Mutations in a minibinder against a LytTR family DNA-binding domain-containing protein from Bacteroidota

Target: MVKVNVNDIYWIESLRDYIKVVLKDKALISKQKISLLEELLPEDGFIRIHRSFIVSVDKVESYHSHKLEIAGKELPIGRNFRNDCQRRFKLAF
Starting binder: MSEDKKELAKELYQELMEKAKKNGDEEMEEKAREVVEENGDDANIEVLIILLQLMKEVIKRQEQ

Nothing here was measured in a lab: the structures are computed, and each effect was called from a structure prediction model's own score for the interface.

1. The first mutant changed the starting design, which was the current lead at this point. It combined asparagine 44 to methionine, in the loop before helix 3, with isoleucine 50 to leucine, in helix 3. Asn44 had only marginal contact with the target's Ile29, while Ile50 sat against the target's Val4. Modeling suggested that, upon these two mutations, the binder gained affinity for the target, so both were carried forward. Met44 now lay against the target's Lys31, and Leu50 touched both Val4 and Ile9 of the target. Binder Glu38 lost its hydrogen bond to the target's Gln32. The extra nonpolar contact from Leu50 may have outweighed that loss, but the two mutations were not separated.

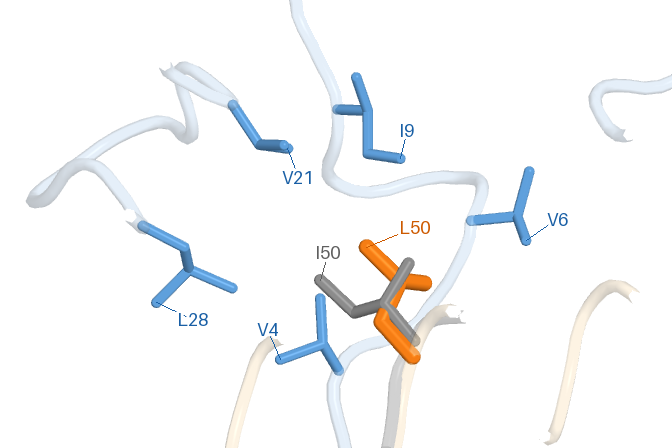
Close-up of isoleucine 50 to leucine, with the old side chain in gray, the new one in orange and target residues including Val4, Ile9 and Leu28 in blue. Throughout, dashed lines are the polar contacts of just the one model drawn; the text follows the consensus of the predictions, so the two can differ.

2. Next came isoleucine 49 to leucine and leucine 51 to methionine, both in helix 3. Ile49 had slight contact with the target's Val2, and Leu51 rested on the target's Leu37. This double mutant was predicted to be a far weaker binder than the current lead, which stayed as it was. Leu49 had no steady contact with the target. Met51 touched the target's Gln32, Leu36 and Leu37, and binder Lys31 also reached Leu36. On paper that is more contact, not less, so the contacts don't explain the drop.

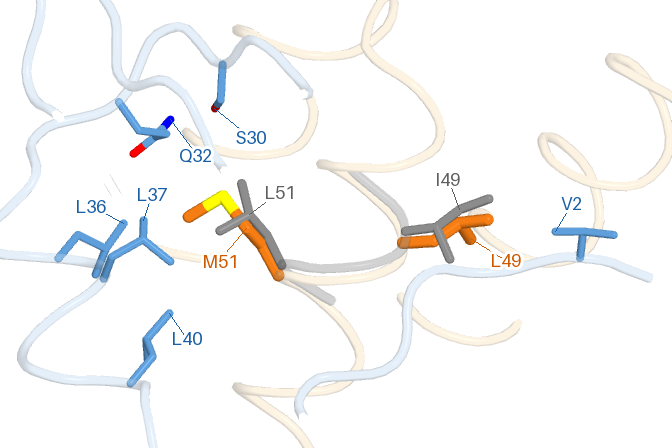
Close-up of leucine 51 to methionine and isoleucine 49 to leucine, with target residues including Val2, Gln32, Leu36 and Leu37.

3. The same two helix 3 positions were changed again: isoleucine 49 to phenylalanine and leucine 51 to isoleucine. The old contacts were the same, slight at the target's Val2 for Ile49 and firmer at Leu37 for Leu51. The predicted effect on binding was strongly unfavorable, and the lead did not change. The model could not place this mutant reliably, so there are no new contacts to read. Phenylalanine is much bulkier than isoleucine and may not have fitted, though the change at 51 could equally be to blame.

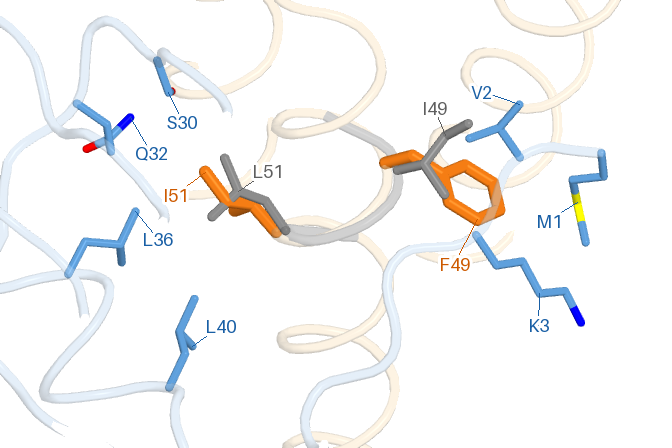
Close-up of leucine 51 to isoleucine and isoleucine 49 to phenylalanine, with target residues including Val2, Leu36 and Leu40.

4. This mutant carried four mutations: glutamate 38 to isoleucine (helix 2), methionine 44 to glutamate (loop), and valine 47 to alanine and leucine 54 to isoleucine (helix 3). Glu38 lightly touched the target's Lys31 and Gln32, and Met44 lay on that same Lys31. Val47 covered the target's Leu28 and Ser30, and Leu54 covered Leu40 and Leu41. Together they left the binder's predicted hold on the target much looser than the current lead's, and none was kept. No trustworthy placement came out. Ile38 gave up a negative charge near the target's Lys31, which may have hurt, but Glu44 brought one in nearby, so the cause stays open.

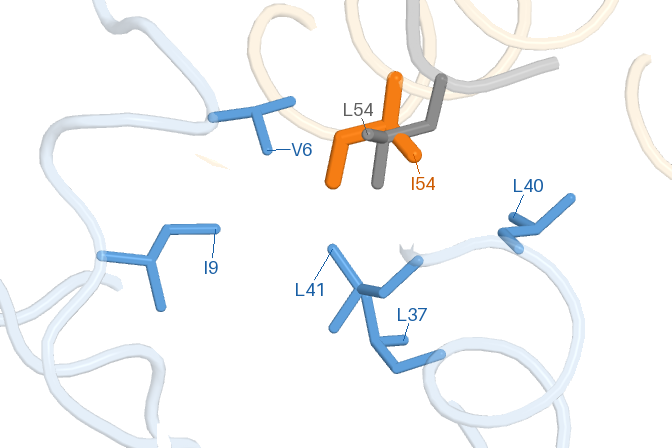
Close-up of leucine 54 to isoleucine, with target residues including Val6, Leu40 and Leu41.

5. Here lysine 31 in helix 2 went to glutamine, and in helix 3 glutamine 53 went to phenylalanine and leucine 54 to isoleucine. Binder Lys31 formed a salt bridge with the target's Glu39, Gln53 touched the target's Lys3, and Leu54 sat on Leu40 and Leu41. Modeling suggested that, upon this set of mutations, the binder lost a great deal of affinity for the target. The lead stood, and the new interface could not be resolved. Glutamine has no charge to pair with Glu39, which is a plausible part of the loss.

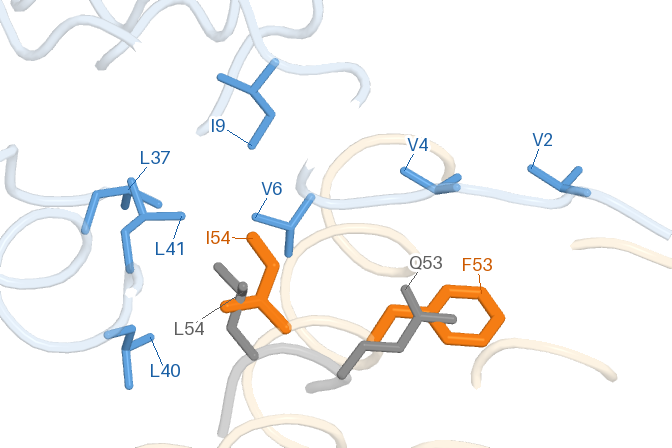
Close-up of leucine 54 to isoleucine and glutamine 53 to phenylalanine, with target residues including Val4, Leu40 and Leu41.

6. Four mutations again: leucine 8 to glutamine in helix 1, plus valine 47 to alanine, leucine 54 to isoleucine and valine 58 to alanine in helix 3. Leu8 just grazed the target's Val2. Val47 covered Leu28 and Ser30, Leu54 covered Leu40 and Leu41, and Val58 touched Leu40. This mutant was predicted to be a stronger binder than the current lead and replaced it, with all four mutations kept. Gln8 now touched the target's Met1 and Val2, and its side chain hydrogen-bonded to the backbone of Val2. Ala47 kept only Ser30, Ile54 added Val6, and Ala58 held on to Leu40. Elsewhere, binder Lys31 reached the target's Leu36, and Glu46 and Ile49 reached Val2. A polar glutamine can make a hydrogen bond that leucine cannot, which may have helped, but no single mutation can be credited.

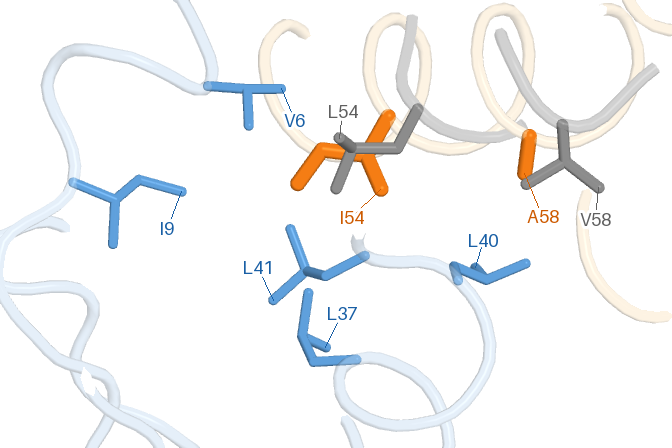
Close-up of leucine 54 to isoleucine and valine 58 to alanine, with target residues including Val6, Leu40 and Leu41.

7. Asparagine 39 to arginine (loop) was joined by glutamate 46 to aspartate and leucine 51 to threonine (helix 3). Asn39 hydrogen-bonded to the target's Ser30 and to the backbone of its Lys31. Glu46 paired with the target's Lys26 in a salt bridge and touched Val2 and Leu28, while Leu51 sat on Leu37. The predicted effect on binding was strongly unfavorable, so the lead was kept. The model gave no dependable placement. Arginine puts a positive charge near the target's Lys31, which may repel, though the other two mutations are also suspects.

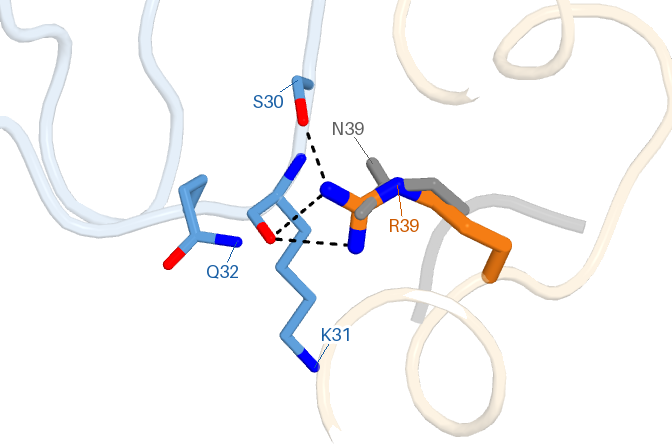
Close-up of asparagine 39 to arginine, with the target's Ser30, Lys31 and Gln32.

8. All four mutations were in helix 3: glutamate 46 to glutamine, leucine 51 to lysine, glutamate 57 to glutamine and alanine 58 to leucine. Glu46 held its salt bridge with the target's Lys26, Leu51 sat on Leu37, Glu57 slightly touched Val6, and Ala58 rested on Leu40. They left the predicted hold on the target far looser than before, and the lead was unchanged. The new contacts could not be read. Lysine 51 would put a charge where leucine had met the nonpolar Leu37, a likely problem but not an isolated one.

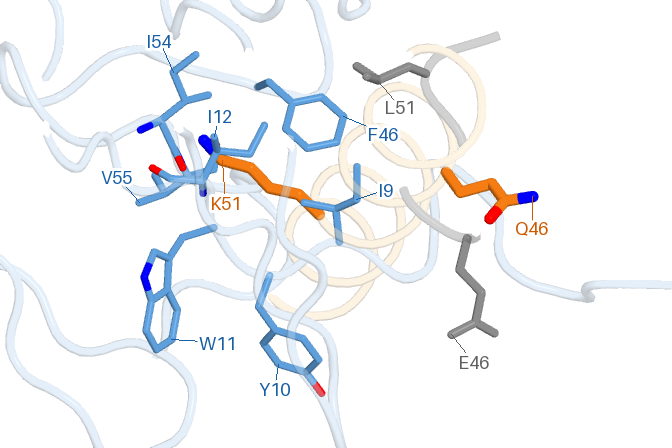
Close-up of glutamate 46 to glutamine and leucine 51 to lysine, laid onto the earlier design's pose, with target residues including Ile9, Trp11 and Phe46.

9. This one took aspartate 4 to asparagine in helix 1, and alanine 47 to glycine, leucine 50 to phenylalanine and glutamate 57 to aspartate in helix 3. Asp4 had no steady contact, Ala47 touched the target's Ser30, Leu50 sat among Val4, Asn5, Ile9 and Leu28, and Glu57 slightly touched Val6. Modeling suggested that, upon these mutations, the binder lost affinity for the target, though not as drastically as in some mutants above. The lead stayed. Phe50 gained contact with the target's Val21 and Leu37 but lost Asn5, and Gly47 made only faint contact. Met44 and Leu51 picked up some neighbors, but Ile54 lost Val6, and Glu46 lost both Val2 and its salt bridge with Lys26. Losing that charge pair may have cost more than the larger ring gained.

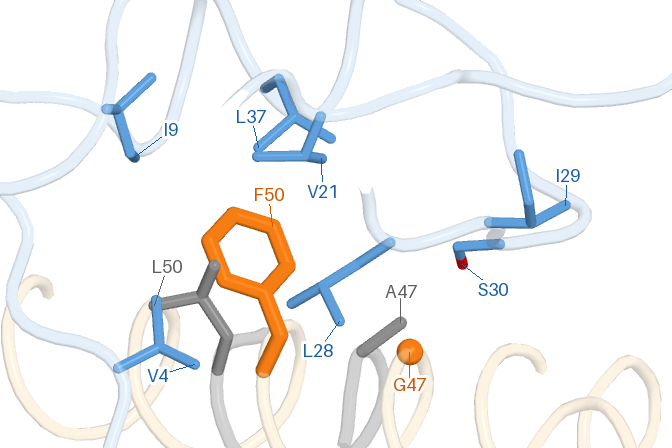
Close-up of leucine 50 to phenylalanine and alanine 47 to glycine, with target residues including Val21, Leu28, Ser30 and Leu37.

10. Glutamine 8 went to leucine in helix 1, and in helix 3 glutamate 46 went to arginine, isoleucine 54 to tyrosine and alanine 58 to isoleucine. Gln8 held the backbone of the target's Val2, Glu46 paired with Lys26, Ile54 touched Val6, Leu40 and Leu41, and Ala58 touched Leu40. The mutant was predicted to be a far weaker binder than the current lead, and nothing was carried over. Its placement was too uncertain to interpret. Arginine 46 would set a positive charge near the target's Lys26, where a negative one had been, so repulsion may have contributed.

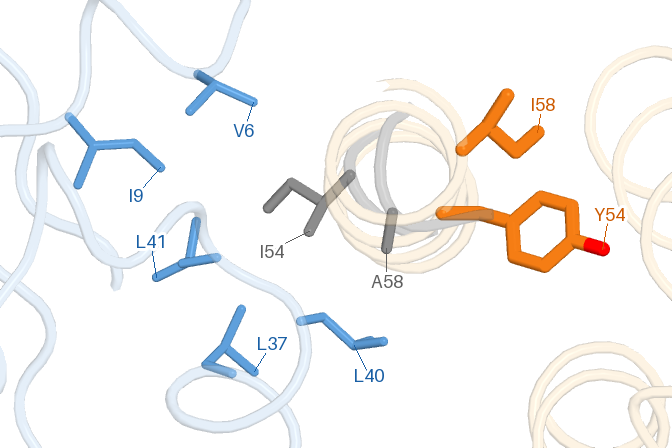
Close-up of isoleucine 54 to tyrosine and alanine 58 to isoleucine, laid onto the earlier design's pose, with target residues including Val6, Leu40 and Leu41.

11. Valine 35 to threonine and glutamate 38 to aspartate (helix 2) came with methionine 44 to phenylalanine (loop) and glutamate 46 to tyrosine (helix 3). Val35 made slight contact with the target's Gln32 and Leu36, Glu38 formed a salt bridge with Lys31, Met44 lightly touched Ile29 and Lys31, and Glu46 paired with Lys26. The predicted effect on binding was again strongly unfavorable, leaving the lead in place. No reliable interface was modelled. Tyrosine 46 has no negative charge to offer Lys26, which may be part of it.

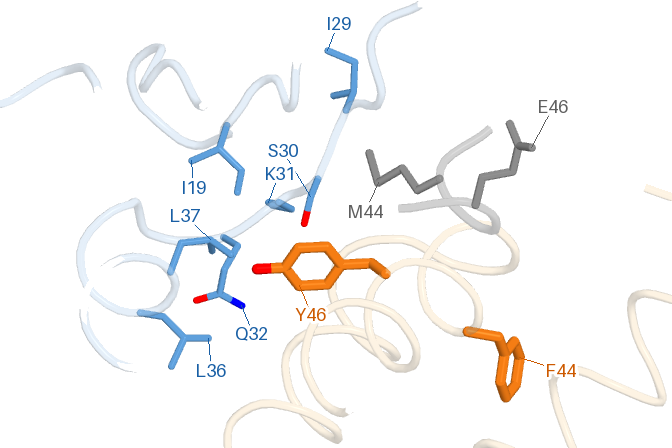
Close-up of glutamate 46 to tyrosine and methionine 44 to phenylalanine, laid onto the earlier design's pose, with target residues including Ile29, Lys31 and Leu36.

12. Aspartate 4 to threonine (helix 1) was paired with leucine 50 to asparagine (helix 3). Asp4 had no steady contact with the target, while Leu50 touched Val4, Asn5, Ile9 and Leu28. The pair left the predicted hold on the target much looser than the current lead's, so neither was kept. The model lost a clear placement. Polar asparagine is poorly suited to a mostly nonpolar spot, making position 50 the likelier culprit, though the pair was not split.

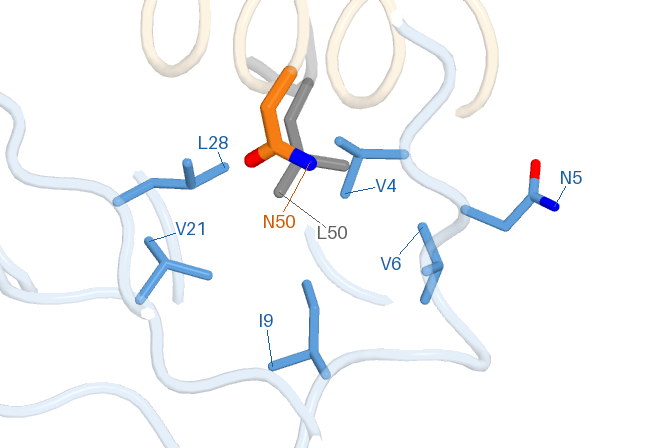
Close-up of leucine 50 to asparagine, with target residues including Val4, Ile9 and Leu28.

13. Lysine 31 went to glutamate in helix 2, alongside aspartate 41 to lysine and alanine 43 to glycine in the loop. Binder Lys31 had its salt bridge with the target's Glu39 and also touched Leu36; the other two had no steady contact. Modeling suggested that, upon these mutations, the binder lost affinity for the target, and the lead held. Glu31 now faced Glu39 with a like charge, and the Leu36 contact was gone. Lys41 and Gly43 still touched nothing steadily. Repulsion at 31 is the likeliest reason.

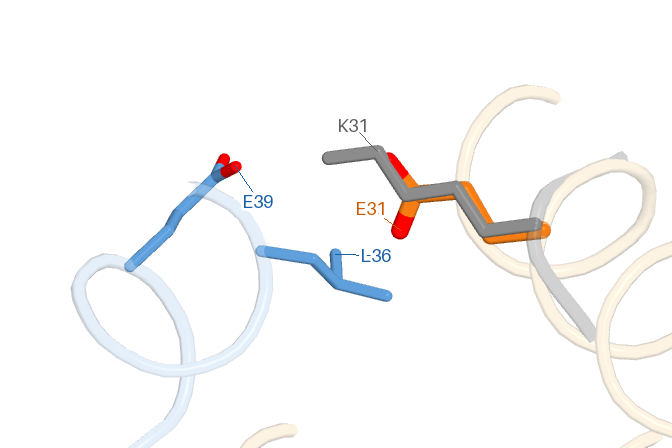
Close-up of lysine 31 to glutamate, with the target's Leu36 and Glu39.

14. Four helix 3 mutations came together: glutamate 46 to isoleucine, leucine 50 to isoleucine, isoleucine 54 to threonine and arginine 61 to glutamine. Glu46 paired with the target's Lys26, Leu50 sat among Val4, Asn5, Ile9 and Leu28, and Ile54 touched Val6, Leu40 and Leu41. Arg61 hydrogen-bonded to the backbone of Leu40 and touched Pro42. The mutant was predicted to be a far weaker binder than the current lead, which remained. Its contacts could not be determined. Isoleucine 46 cannot form the charge pair with Lys26, one possible cause among four.

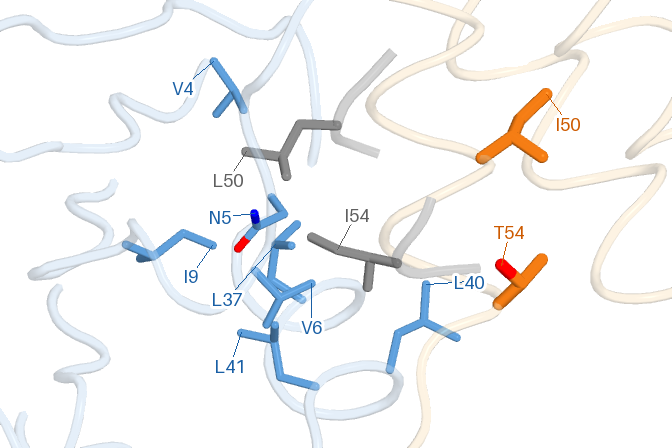
Close-up of leucine 50 to isoleucine and isoleucine 54 to threonine, laid onto the earlier design's pose, with target residues including Val4, Ile9, Leu40 and Leu41.

15. Aspartate 4 to glutamate and lysine 5 to glutamate (helix 1) were combined with glutamate 46 to aspartate and leucine 50 to isoleucine (helix 3). Asp4 touched nothing steadily, Lys5 lay against the target's Val2, Glu46 paired with Lys26, and Leu50 had its four neighbors, Val4, Asn5, Ile9 and Leu28. The predicted effect on binding was strongly unfavorable, and the lead was retained. This time the contacts were readable. Neither Glu4 nor Glu5 touched the target steadily, Asp46 kept only Leu28, and Ile50 lost Asn5. Gln8 and Ile49 also lost contact with Val2. Aspartate is shorter than glutamate and may not reach Lys26.

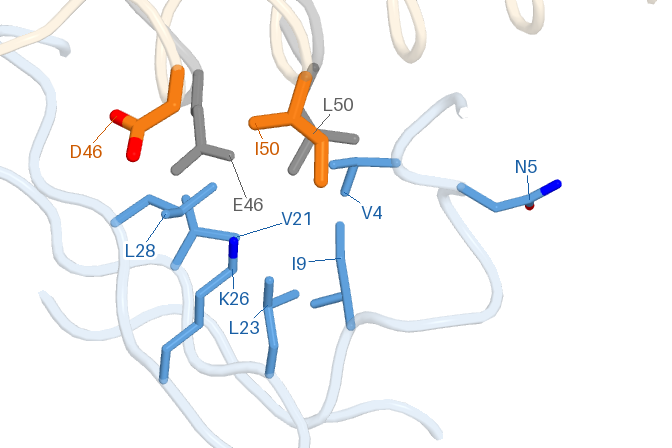
Close-up of leucine 50 to isoleucine and glutamate 46 to aspartate, with target residues including Val4, Ile9, Lys26 and Leu28.

16. Helix 3 took four mutations: glutamate 46 to asparagine, leucine 51 to isoleucine, isoleucine 54 to leucine and glutamate 57 to isoleucine. The old residues made the Lys26 salt bridge (Glu46), covered the target's Leu37 (Leu51), touched Val6, Leu40 and Leu41 (Ile54) and grazed Val6 (Glu57). They left the predicted hold on the target much looser, and the lead carried on unchanged. The binder shifted on the target. Asn46 kept only Leu28, Ile51 made scattered, faint contacts, Leu54 lost Val6, and Ile57 touched nothing steadily. Binder Lys31, Ile49 and Leu50 each lost a contact too. Uncharged asparagine cannot replace the salt bridge, which may have helped loosen the interface.

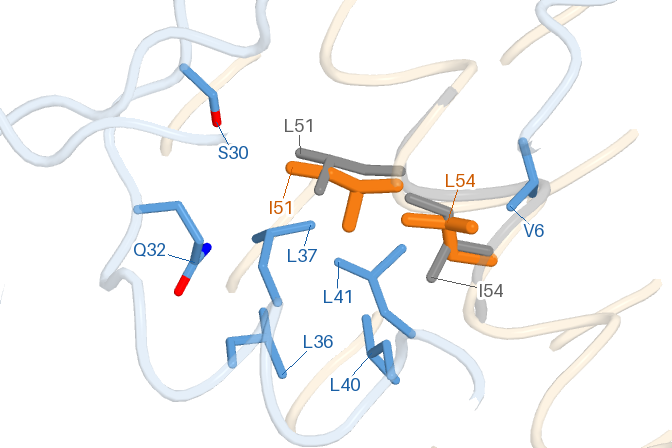
Close-up of isoleucine 54 to leucine and leucine 51 to isoleucine, with target residues including Val6, Leu37, Leu40 and Leu41.

17. Lysine 19 to arginine (helix 1), alanine 32 to isoleucine (helix 2) and methionine 55 to phenylalanine (helix 3) were made together. Lys19 and Ala32 had no steady contact with the target, and Met55 sat on Leu40. Modeling suggested that, upon these mutations, the binder gained affinity for the target, so this mutant became the current lead. Phe55 touched both Leu36 and Leu40, while Arg19 and Ile32 still had no steady contact. The broad nonpolar ring probably helped at 55, but any effect of the other two on the binder itself can't be excluded.

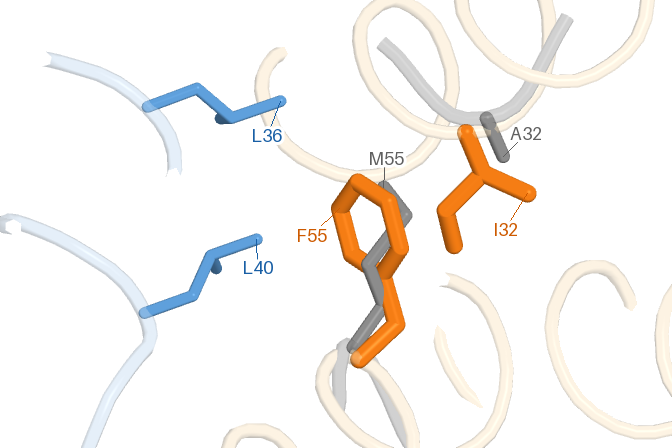
Close-up of methionine 55 to phenylalanine and alanine 32 to isoleucine, with the target's Leu36 and Leu40.

18. Glutamine 8 to arginine (helix 1) was combined with leucine 50 to isoleucine and leucine 51 to glutamine (helix 3). Gln8 held the backbone of the target's Val2, Leu50 sat among Val4, Asn5, Ile9 and Leu28, and Leu51 covered Leu37. This mutant was predicted to be a far weaker binder than the current lead and was dropped. No dependable placement emerged. Polar glutamine is a poor match for nonpolar Leu37, which may be one reason.

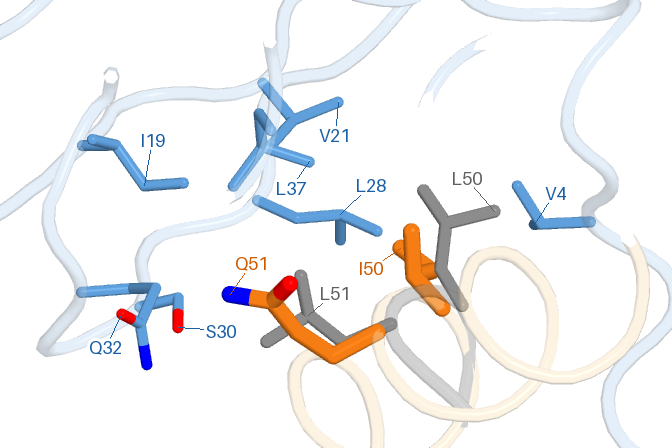
Close-up of leucine 50 to isoleucine and leucine 51 to glutamine, laid onto the earlier design's pose, with target residues including Val4, Leu28 and Leu37.

The overall best was therefore the mutant from paragraph 17, predicted to bind far better than the starting design.

Best binder: MSEDKKEQAKELYQELMERAKKNGDEEMEEKIREVVEENGDDAMIEALILLLQIFKEAIKRQEQ

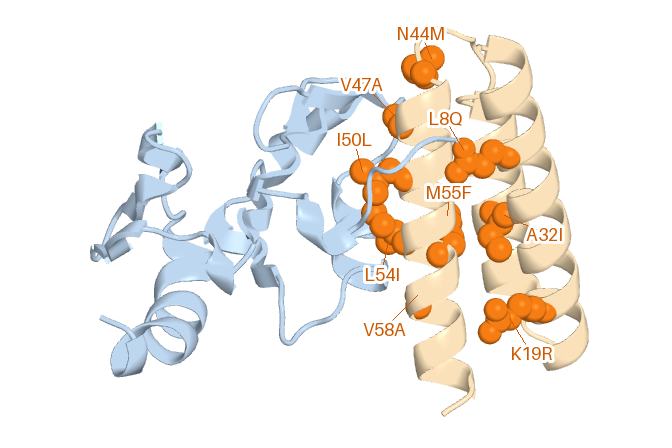
The whole final complex, with the target in pale blue, the binder in pale orange and the side chains that differ from the start as orange spheres.

So what does this target seem to want? The predictions favor a helix 3 with a nonpolar face and a few well-placed charges around it. Leucine at 50 suits the target's Val4, Ile9 and Leu28; mutants with phenylalanine, asparagine or isoleucine there all fell behind. Leucine at 51 suits Leu37, and every mutant that replaced it was predicted to be much weaker, including those with nonpolar methionine or isoleucine. Phenylalanine at 55 looks good against Leu36 and Leu40. Isoleucine at 54 fits near Val6, Leu40 and Leu41, but it appeared in both failed and successful sets, so its own value is unclear.

For charges, keep glutamate at 46 for the target's Lys26 and lysine at 31 for Glu39. Every replacement tried at either position came in a weaker mutant, and even aspartate fell short at 46. Glutamine at 8 appears useful for the backbone of Val2, as do asparagine at 39 near Ser30 and arginine at 61 near Leu40 and Pro42.

What to avoid, then, is a polar or charged side chain at 50 or 51, and a lost or reversed charge at 31 or 46. Most of these mutations were tested in groups, so treat each position's lesson as a strong hint, not proof.